# Fitting an antibody to a bacterial helix-turn-helix domain

A surface rich in alanine and glycine is awkward to grip, because it offers little side chain to wrap around and leaves polar backbone exposed. This site, on the helix-turn-helix domain of a bacterial XRE-family DNA-binding transcriptional regulator, mixed such small residues with a few larger hydrophobic ones and charges of both signs. The binder was an antibody Fv, numbered here sequentially along each chain. All structures and binding effects below were computed estimates that would need experimental confirmation.

Target sequence: MDDIALYEAAKAADDGNRIPAEVLYATLDGAHRIKAWRNYRKLTLQALADSAGISKAFLSQIENGKRTGTIAVLSALARALDVPVDLLAE

Starting Fv: VH: EVQLVESGGGLVQPDGSLRLSCAVSGYSIDSGYANNWIRQAPGKGLEWVASVAYGGGAFYNPSVKGRITISRDDSKNTFYLQMNSLRAEDTAVYYCARFVNIRDGGMLDVWGQGTLVTVSS VL: DIQLTQSPSSLSASVGDRVTITCRASQSLSYSDDNFLNWYQQKPGKAPKLLIYAASSLQSGVPSRFSGSGSGTDFTLTISSLQPEDFATYYCQQEYDFVRTFGQGTKVEIK

In silico complex, binder last:
């Protein structure tokens, strides 16, 4: 995807919440939104999993699209990432 | 030495309330562990009740939906189980336990000795 | 929730016997070659004690006569030579889901 297409997609995805450009570009590049936010917050997989109270394996499965987080799991991750939960929901 | 010590159990009437405490030593509850309550009814098996992580995330067994709240007080290095609308089936020994992530899994590696909650009329 | 079913529910055996306990999960507990199944020992009046984690890894301080195996939905705890102190109830427990669940337990009695 060229830079103009990335810019246009980022602008179209803006829902009035402050989504950092780094997070938005990463998700447009195919990263899971939780992984994008985790990298933006400079957290390791271990650190986020520990903060949310789930196993690293479970978080890895979510970040790789192998499992869908429930609202309870997404709420715990949102708190650990310090973002509104609706930014993590599908 | 890591230790978890439960307190606050006792006899309580149906529909009553009780708060259990788990005092932690040997690690900080605001560090990389999740802290859990597990219960065991007399003569029965183990049932996970709730957990709270140092990031403040809490999870509950669906079987206790809406009646139980796990919380923490970092200044006392203590976490709690608030139980409301108690029923006979809540009669159990309540254990606290630490969850640890490791490279290839997770486990409840250290347990307290338990505190008995009896719900009877 | 992931349901764990242990077999047998109870057994009696002599000192020195090989004892095998099985745990069957309602869905696979495996991901990327890792198995999210633990085993605990509980003696009467005591808290549970971790024996095996990740299906087959022996916790520090646990005698080598204890071993675990299995993957997917089927797991086994083996005591190679039963000792008098192994009188206890054994539980499997899964960490695959955030809702932690235990098997119903297997009571081992020593003759």

In the starting model, VH CDR-H2 lay against the target from Asp50 to Ile54 and along the helix carrying Ala72, Val73 and Ala76. VH Asn101 supplied hydrogen bonds, while VL CDR-L3 reached the target's Phe58, Gln61 and Arg67. Each variant was built on the baseline, meaning the best design up to that point.

## VH A53V

It seemed that VH A53V left predicted affinity lower. VH Ala53, in CDR-H2, had packed against the target's Ala52, and with valine no reliable pose emerged. A branched side chain may have been too bulky for so close an approach.

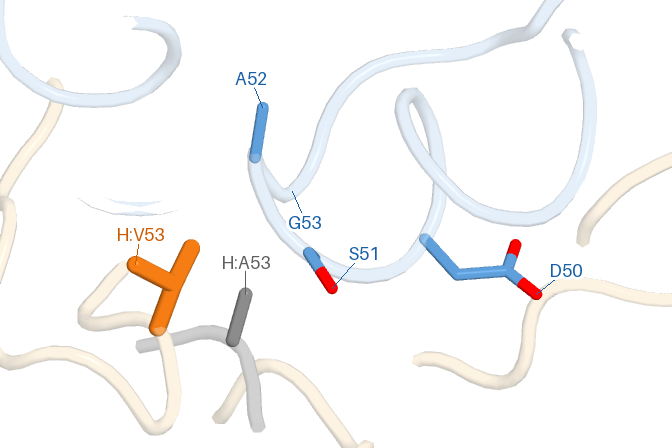
VH A53V near target Asp50, Ser51, Ala52 and Gly53, with the old side chain gray, the new one orange and the target's residues blue. In every panel, a dashed line is a polar contact in that particular model; some don't hold up in repeat predictions, and the text doesn't count them.

## VH G32V and G56P

With VH G32V and G56P together, the binder was predicted to underperform the baseline. VH Gly32 in CDR-H1 had made no lasting contact, VH Gly56 in CDR-H2 had only grazed the target's Arg79, and the variant could not be placed with confidence. Valine and proline both restrict the backbone more than glycine, so either might have distorted its loop.

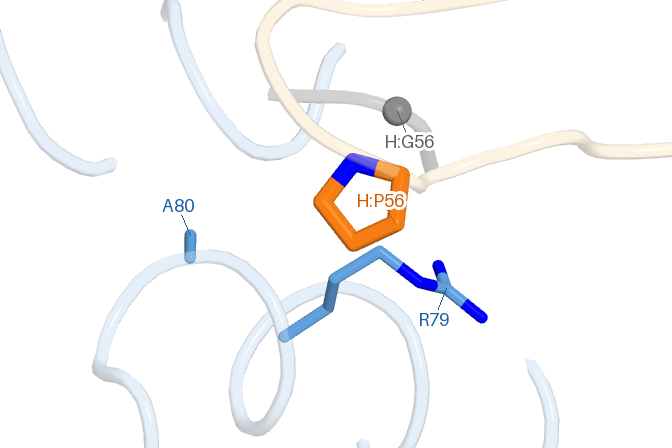
VH G56P near target Arg79 and Ala80, with the variant laid onto the earlier design's pose.

## VH G57A and F59V with VL Y31S

Against the target, the variant combining VH G57A, VH F59V and VL Y31S performed worse than the baseline in the prediction. VH Phe59, in CDR-H2, had covered the target's Gly53, Ile54, Ala72, Val73 and Ala76, whereas VH Gly57 and VL Tyr31 made only glancing contacts. No dependable pose remained. Losing the broad aromatic ring was a plausible cause, though it was not tested alone.

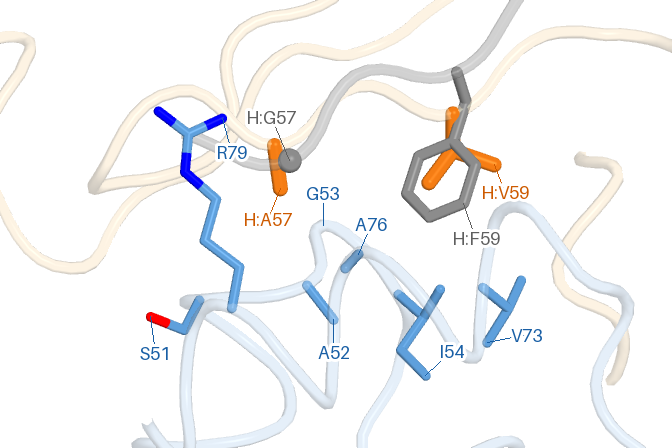
VH F59V and G57A near target Gly53, Ile54, Val73, Ala76 and Arg79.

## VH F99Q

Predicted binding after VH F99Q was reduced. VH Phe99, in CDR-H3, had no steady contact with the target, yet the glutamine variant's placement was uncertain. The contacts did not explain this, although the ring may have supported its own loop.

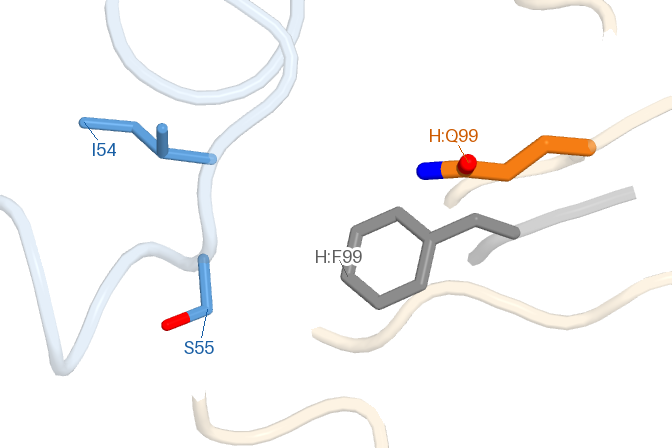
VH F99Q near target Ile54 and Ser55.

## VH N101H

VH N101H appeared to lower computed affinity. VH Asn101, in CDR-H3, had hydrogen-bonded to the target's Asp50 and the backbone of Ile54, and histidine gave no trustworthy pose. Its larger ring probably could not reproduce the geometry of the compact amide.

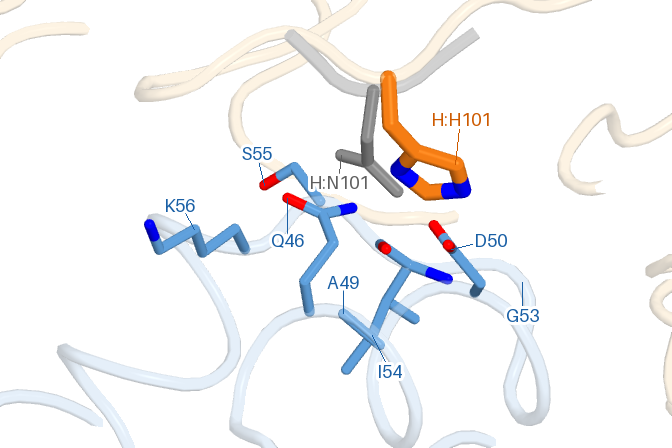
VH N101H near target Gln46, Asp50, Ile54, Ser55 and Lys56.

## VH F99H

When VH F99H was assessed, the binder fell short of the baseline's predicted binding. As with glutamine, the model did not settle on a pose. Keeping a flat ring was not enough, and the two results together suggested that this position needed phenylalanine's hydrophobic bulk.

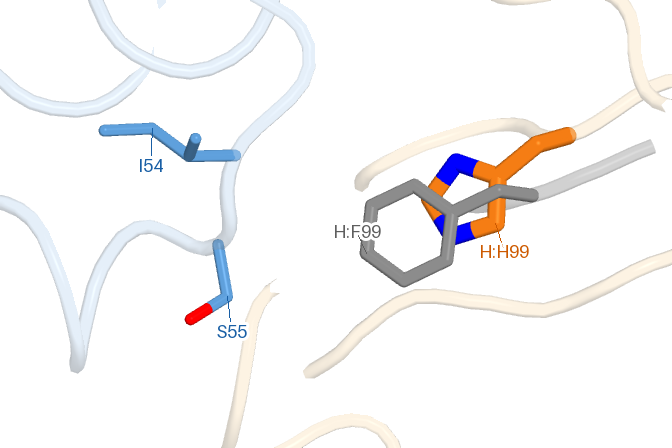
VH F99H near target Ile54 and Ser55.

## VH Y54L and F59A with VL F98W

The variant carrying VH Y54L, VH F59A and VL F98W was predicted to bind less well than the baseline. VH Tyr54 had rested on the target's Asp50 and Ser51, VH Phe59 on the patch around Ile54, and VL Phe98 of CDR-L3 on Phe58, Thr70 and Val73. With all three rings altered, no convincing complex formed. A gap left by alanine or crowding by tryptophan could have contributed, but the effects could not be separated.

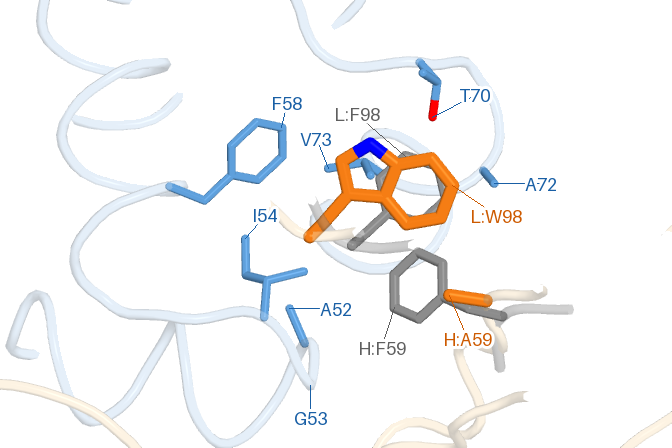
VL F98W and VH F59A near target Ile54, Phe58, Thr70, Ala72 and Val73.

## VL R100Q

After VL R100Q, modelled binding was weaker. VL Arg100, in CDR-L3, had merely brushed the target's Gly53, but the glutamine variant had no well-defined pose. So faint a contact did not account for the loss.

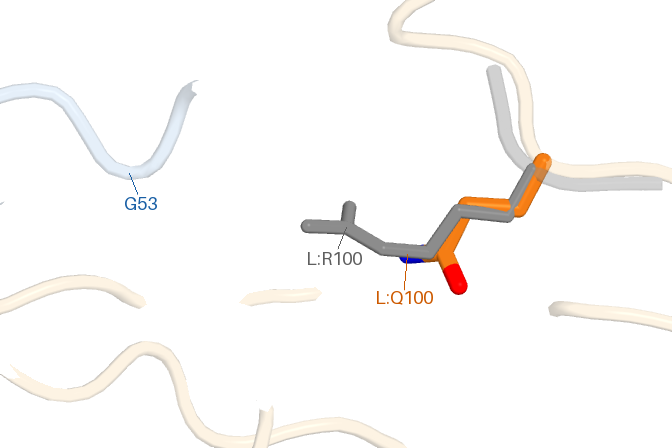
VL R100Q near target Gly53, with the variant laid onto the earlier design's pose.

## VH G55T and G57W with VL Y31V

It seemed that VH G55T, VH G57W and VL Y31V left predicted affinity about where it was. In CDR-H2, VH Gly55 had formed a backbone-to-backbone hydrogen bond with the target's Ser51. Threonine packed on Ser51, bonded to its backbone and used its own backbone to bond to Arg79. VH Trp57 lay across the target's Ser75, Ala76 and Arg79, VL Val31 met Gln61, and VH Asn101 gained packing on Lys56. The added contacts brought no net benefit, so the starting design remained the baseline.

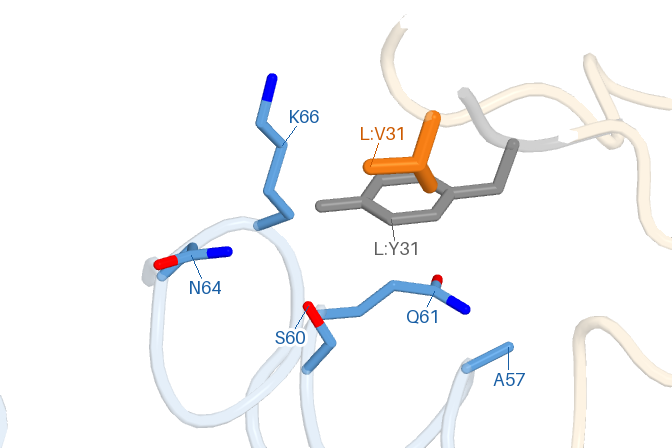
VL Y31V near target Ala57, Ser60, Gln61, Asn64 and Lys66.

## VH Y54S with VL Y31D

With VH Y54S and VL Y31D, the binder was predicted to outperform the baseline. In CDR-L1, VL Tyr31 had only skimmed the target's Ala57, Ser60 and Asn64, while aspartate formed a salt bridge with Lys66. VH Ser54 gave up most of tyrosine's packing on Asp50 and Ser51, and VH Asn101 gained a backbone hydrogen bond to the target's Gln46. The charge pair was an appealing explanation, but neither substitution was isolated. Both were carried forward.

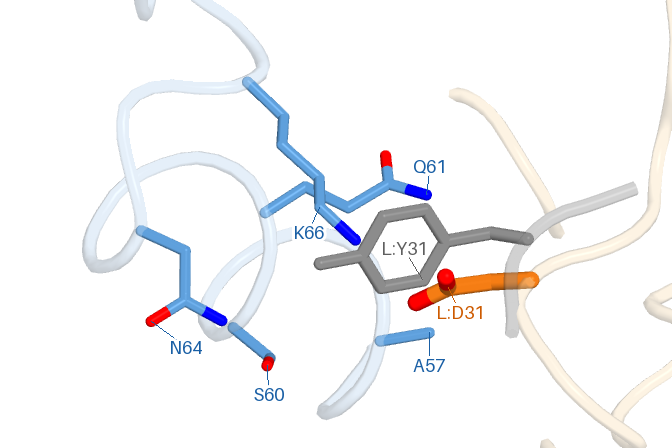
VL Y31D near target Ala57, Ser60, Gln61, Asn64 and Lys66.

## VL D31K

Against the target, the VL D31K variant performed far worse than the new baseline in the prediction. Where aspartate had paired with the target's Lys66, lysine yielded no credible pose. Reversing the charge probably replaced attraction with repulsion, and VL Asp31 stayed.

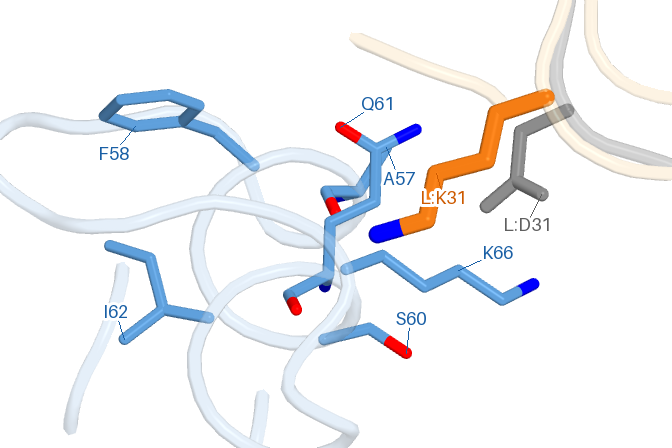
VL D31K near target Ser60, Gln61 and Lys66, with the variant laid onto the earlier design's pose.

## VH G55L

Predicted binding after VH G55L was improved. Glycine's backbone bond to the target's Ser51 gave way to leucine packing on Ser51, Arg79 and Ala80. Leucine likely buried the alanine methyl and the aliphatic stem of the arginine, surface that glycine could not reach.

The interface also shifted elsewhere. VH Ala34 met the target's Gly53, VH Ala53 lost its packing on Ala52, and VL Tyr96 now bonded to Gln61 through its backbone instead of its side chain. This variant became the baseline.

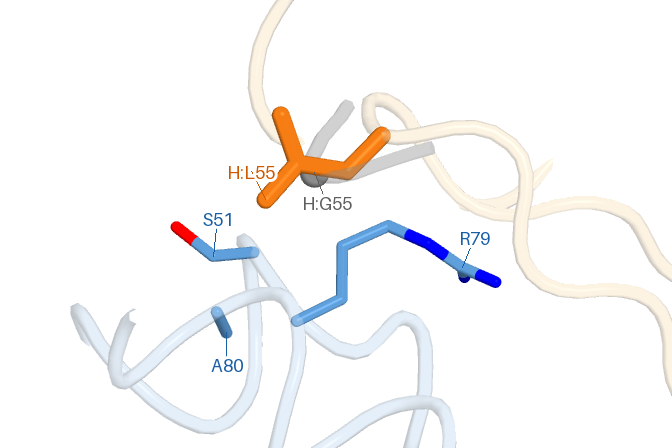
VH G55L near target Ser51, Arg79 and Ala80.

## VH G57N

VH G57N appeared to raise computed affinity. Glycine had just touched the target's Arg79, whereas asparagine packed on Ala76, and neighboring VH Leu55 gained a backbone hydrogen bond to Arg79. Asparagine tolerates many of glycine's backbone conformations, so it may have added contact while preserving the turn. It was retained.

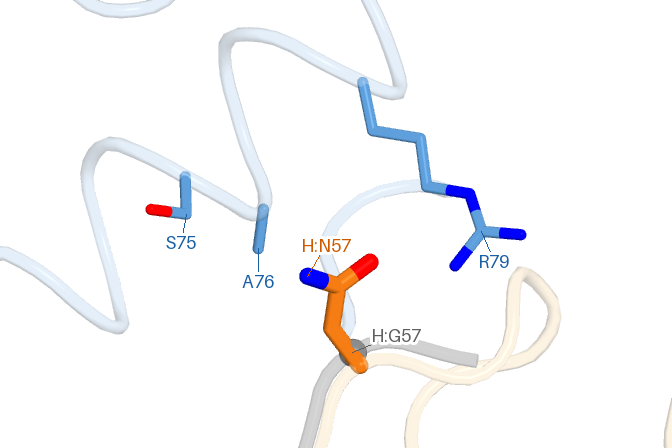
VH G57N near target Ser75, Ala76 and Arg79.

## VH F59Y

With VH F59Y, the binder was predicted to underperform the baseline by a wide margin. Tyrosine kept phenylalanine's packing on the target's Gly53, Ile54, Ala72 and Val73. It also packed on Ala52 and hydrogen-bonded to its backbone, but lost Ala76. Burying the hydroxyl may have cost more than the new bond repaid, or pushed the ring off its best position. Phenylalanine stayed.

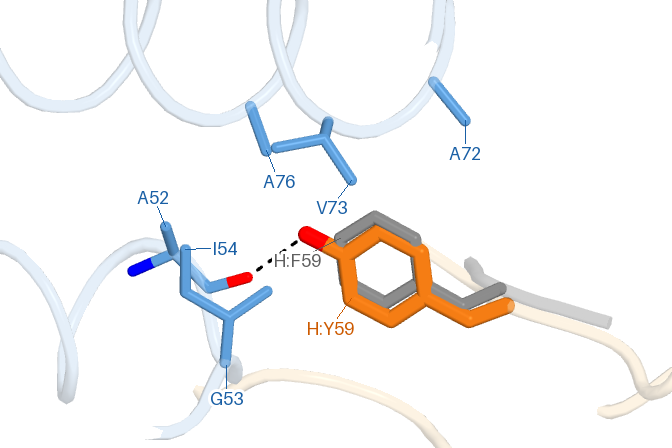
VH F59Y near target Ala52, Gly53, Ile54, Ala72, Val73 and Ala76.

## VH G32R and G106S with VL Y96I

The variant with VH G32R, VH G106S and VL Y96I was predicted to bind better than the baseline. VH Gly32 had by then grazed the target's Asp50, and arginine packed against it and formed a salt bridge. VH Ser106 in CDR-H3 lightly touched Ser55 and Lys56, where glycine had made no steady contact. VL Ile96 dropped tyrosine's backbone bond to Gln61 but packed on both Ala57 and Gln61.

Elsewhere, VH Phe99 gained packing on the target's Ile54, VL Asp31 a hydrogen bond to Gln61, and VL Asp97 packing on Arg67. Charge pairing and closer fit could both have helped, and all three substitutions were kept without individual credit.

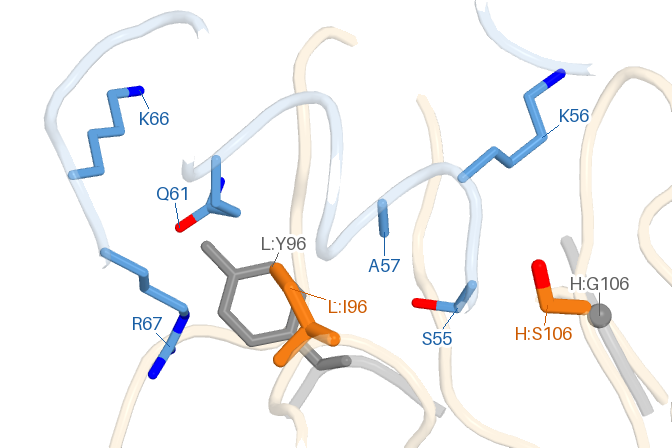
VL Y96I and VH G106S near target Ser55, Lys56, Ala57 and Gln61.

## The resulting design

That variant was the best overall, with a confidently modelled interface and far better predicted binding than the start. It carried VH G32R, Y54S, G55L, G57N and G106S, plus VL Y31D and Y96I.

Final Fv: VH: EVQLVESGGGLVQPDGSLRLSCAVSGYSIDSRYANNWIRQAPGKGLEWVASVASLGNAFYNPSVKGRITISRDDSKNTFYLQMNSLRAEDTAVYYCARFVNIRDGSMLDVWGQGTLVTVSS VL: DIQLTQSPSSLSASVGDRVTITCRASQSLSDSDDNFLNWYQQKPGKAPKLLIYAASSLQSGVPSRFSGSGSGTDFTLTISSLQPEDFATYYCQQEIDFVRTFGQGTKVEIK

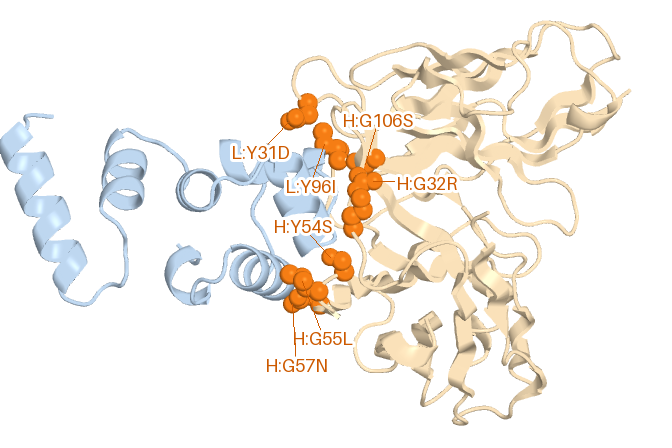
The whole final complex, with the target pale blue, the binder pale orange and side chains that differ from the start as orange spheres.

## What this target wanted from a binder

The predictions favored a hydrophobic center. VH Phe59 covered the target's Ile54, Ala72, Val73 and Ala76, VL Phe98 met Phe58 and Val73, and VH Phe99 lay on Ile54 and Ser55. Beside them, the models preferred leucine at VH 55 against Ser51, Arg79 and Ala80, and asparagine at VH 57 against Ala76. The compact amide of VH Asn101 served Asp50 and the nearby target backbone.

Around that center, the favored design matched charges, with VH Arg32 facing the target's Asp50 and VL Asp97 facing Arg67. VL 31 suited aspartate, which paired with Lys66 when introduced and hydrogen-bonded to Ser60 and Gln61 in the final model.

The predictions argued most strongly against lysine at VL 31 and a hydroxyl on the VH 59 ring. They also disfavored valine at VH 53, histidine at VH 101, polar replacements for VH Phe99 and glutamine in place of VL Arg100. Those last two positions had barely figured in the starting interface, so a lack of contacts did not make a residue safe to change.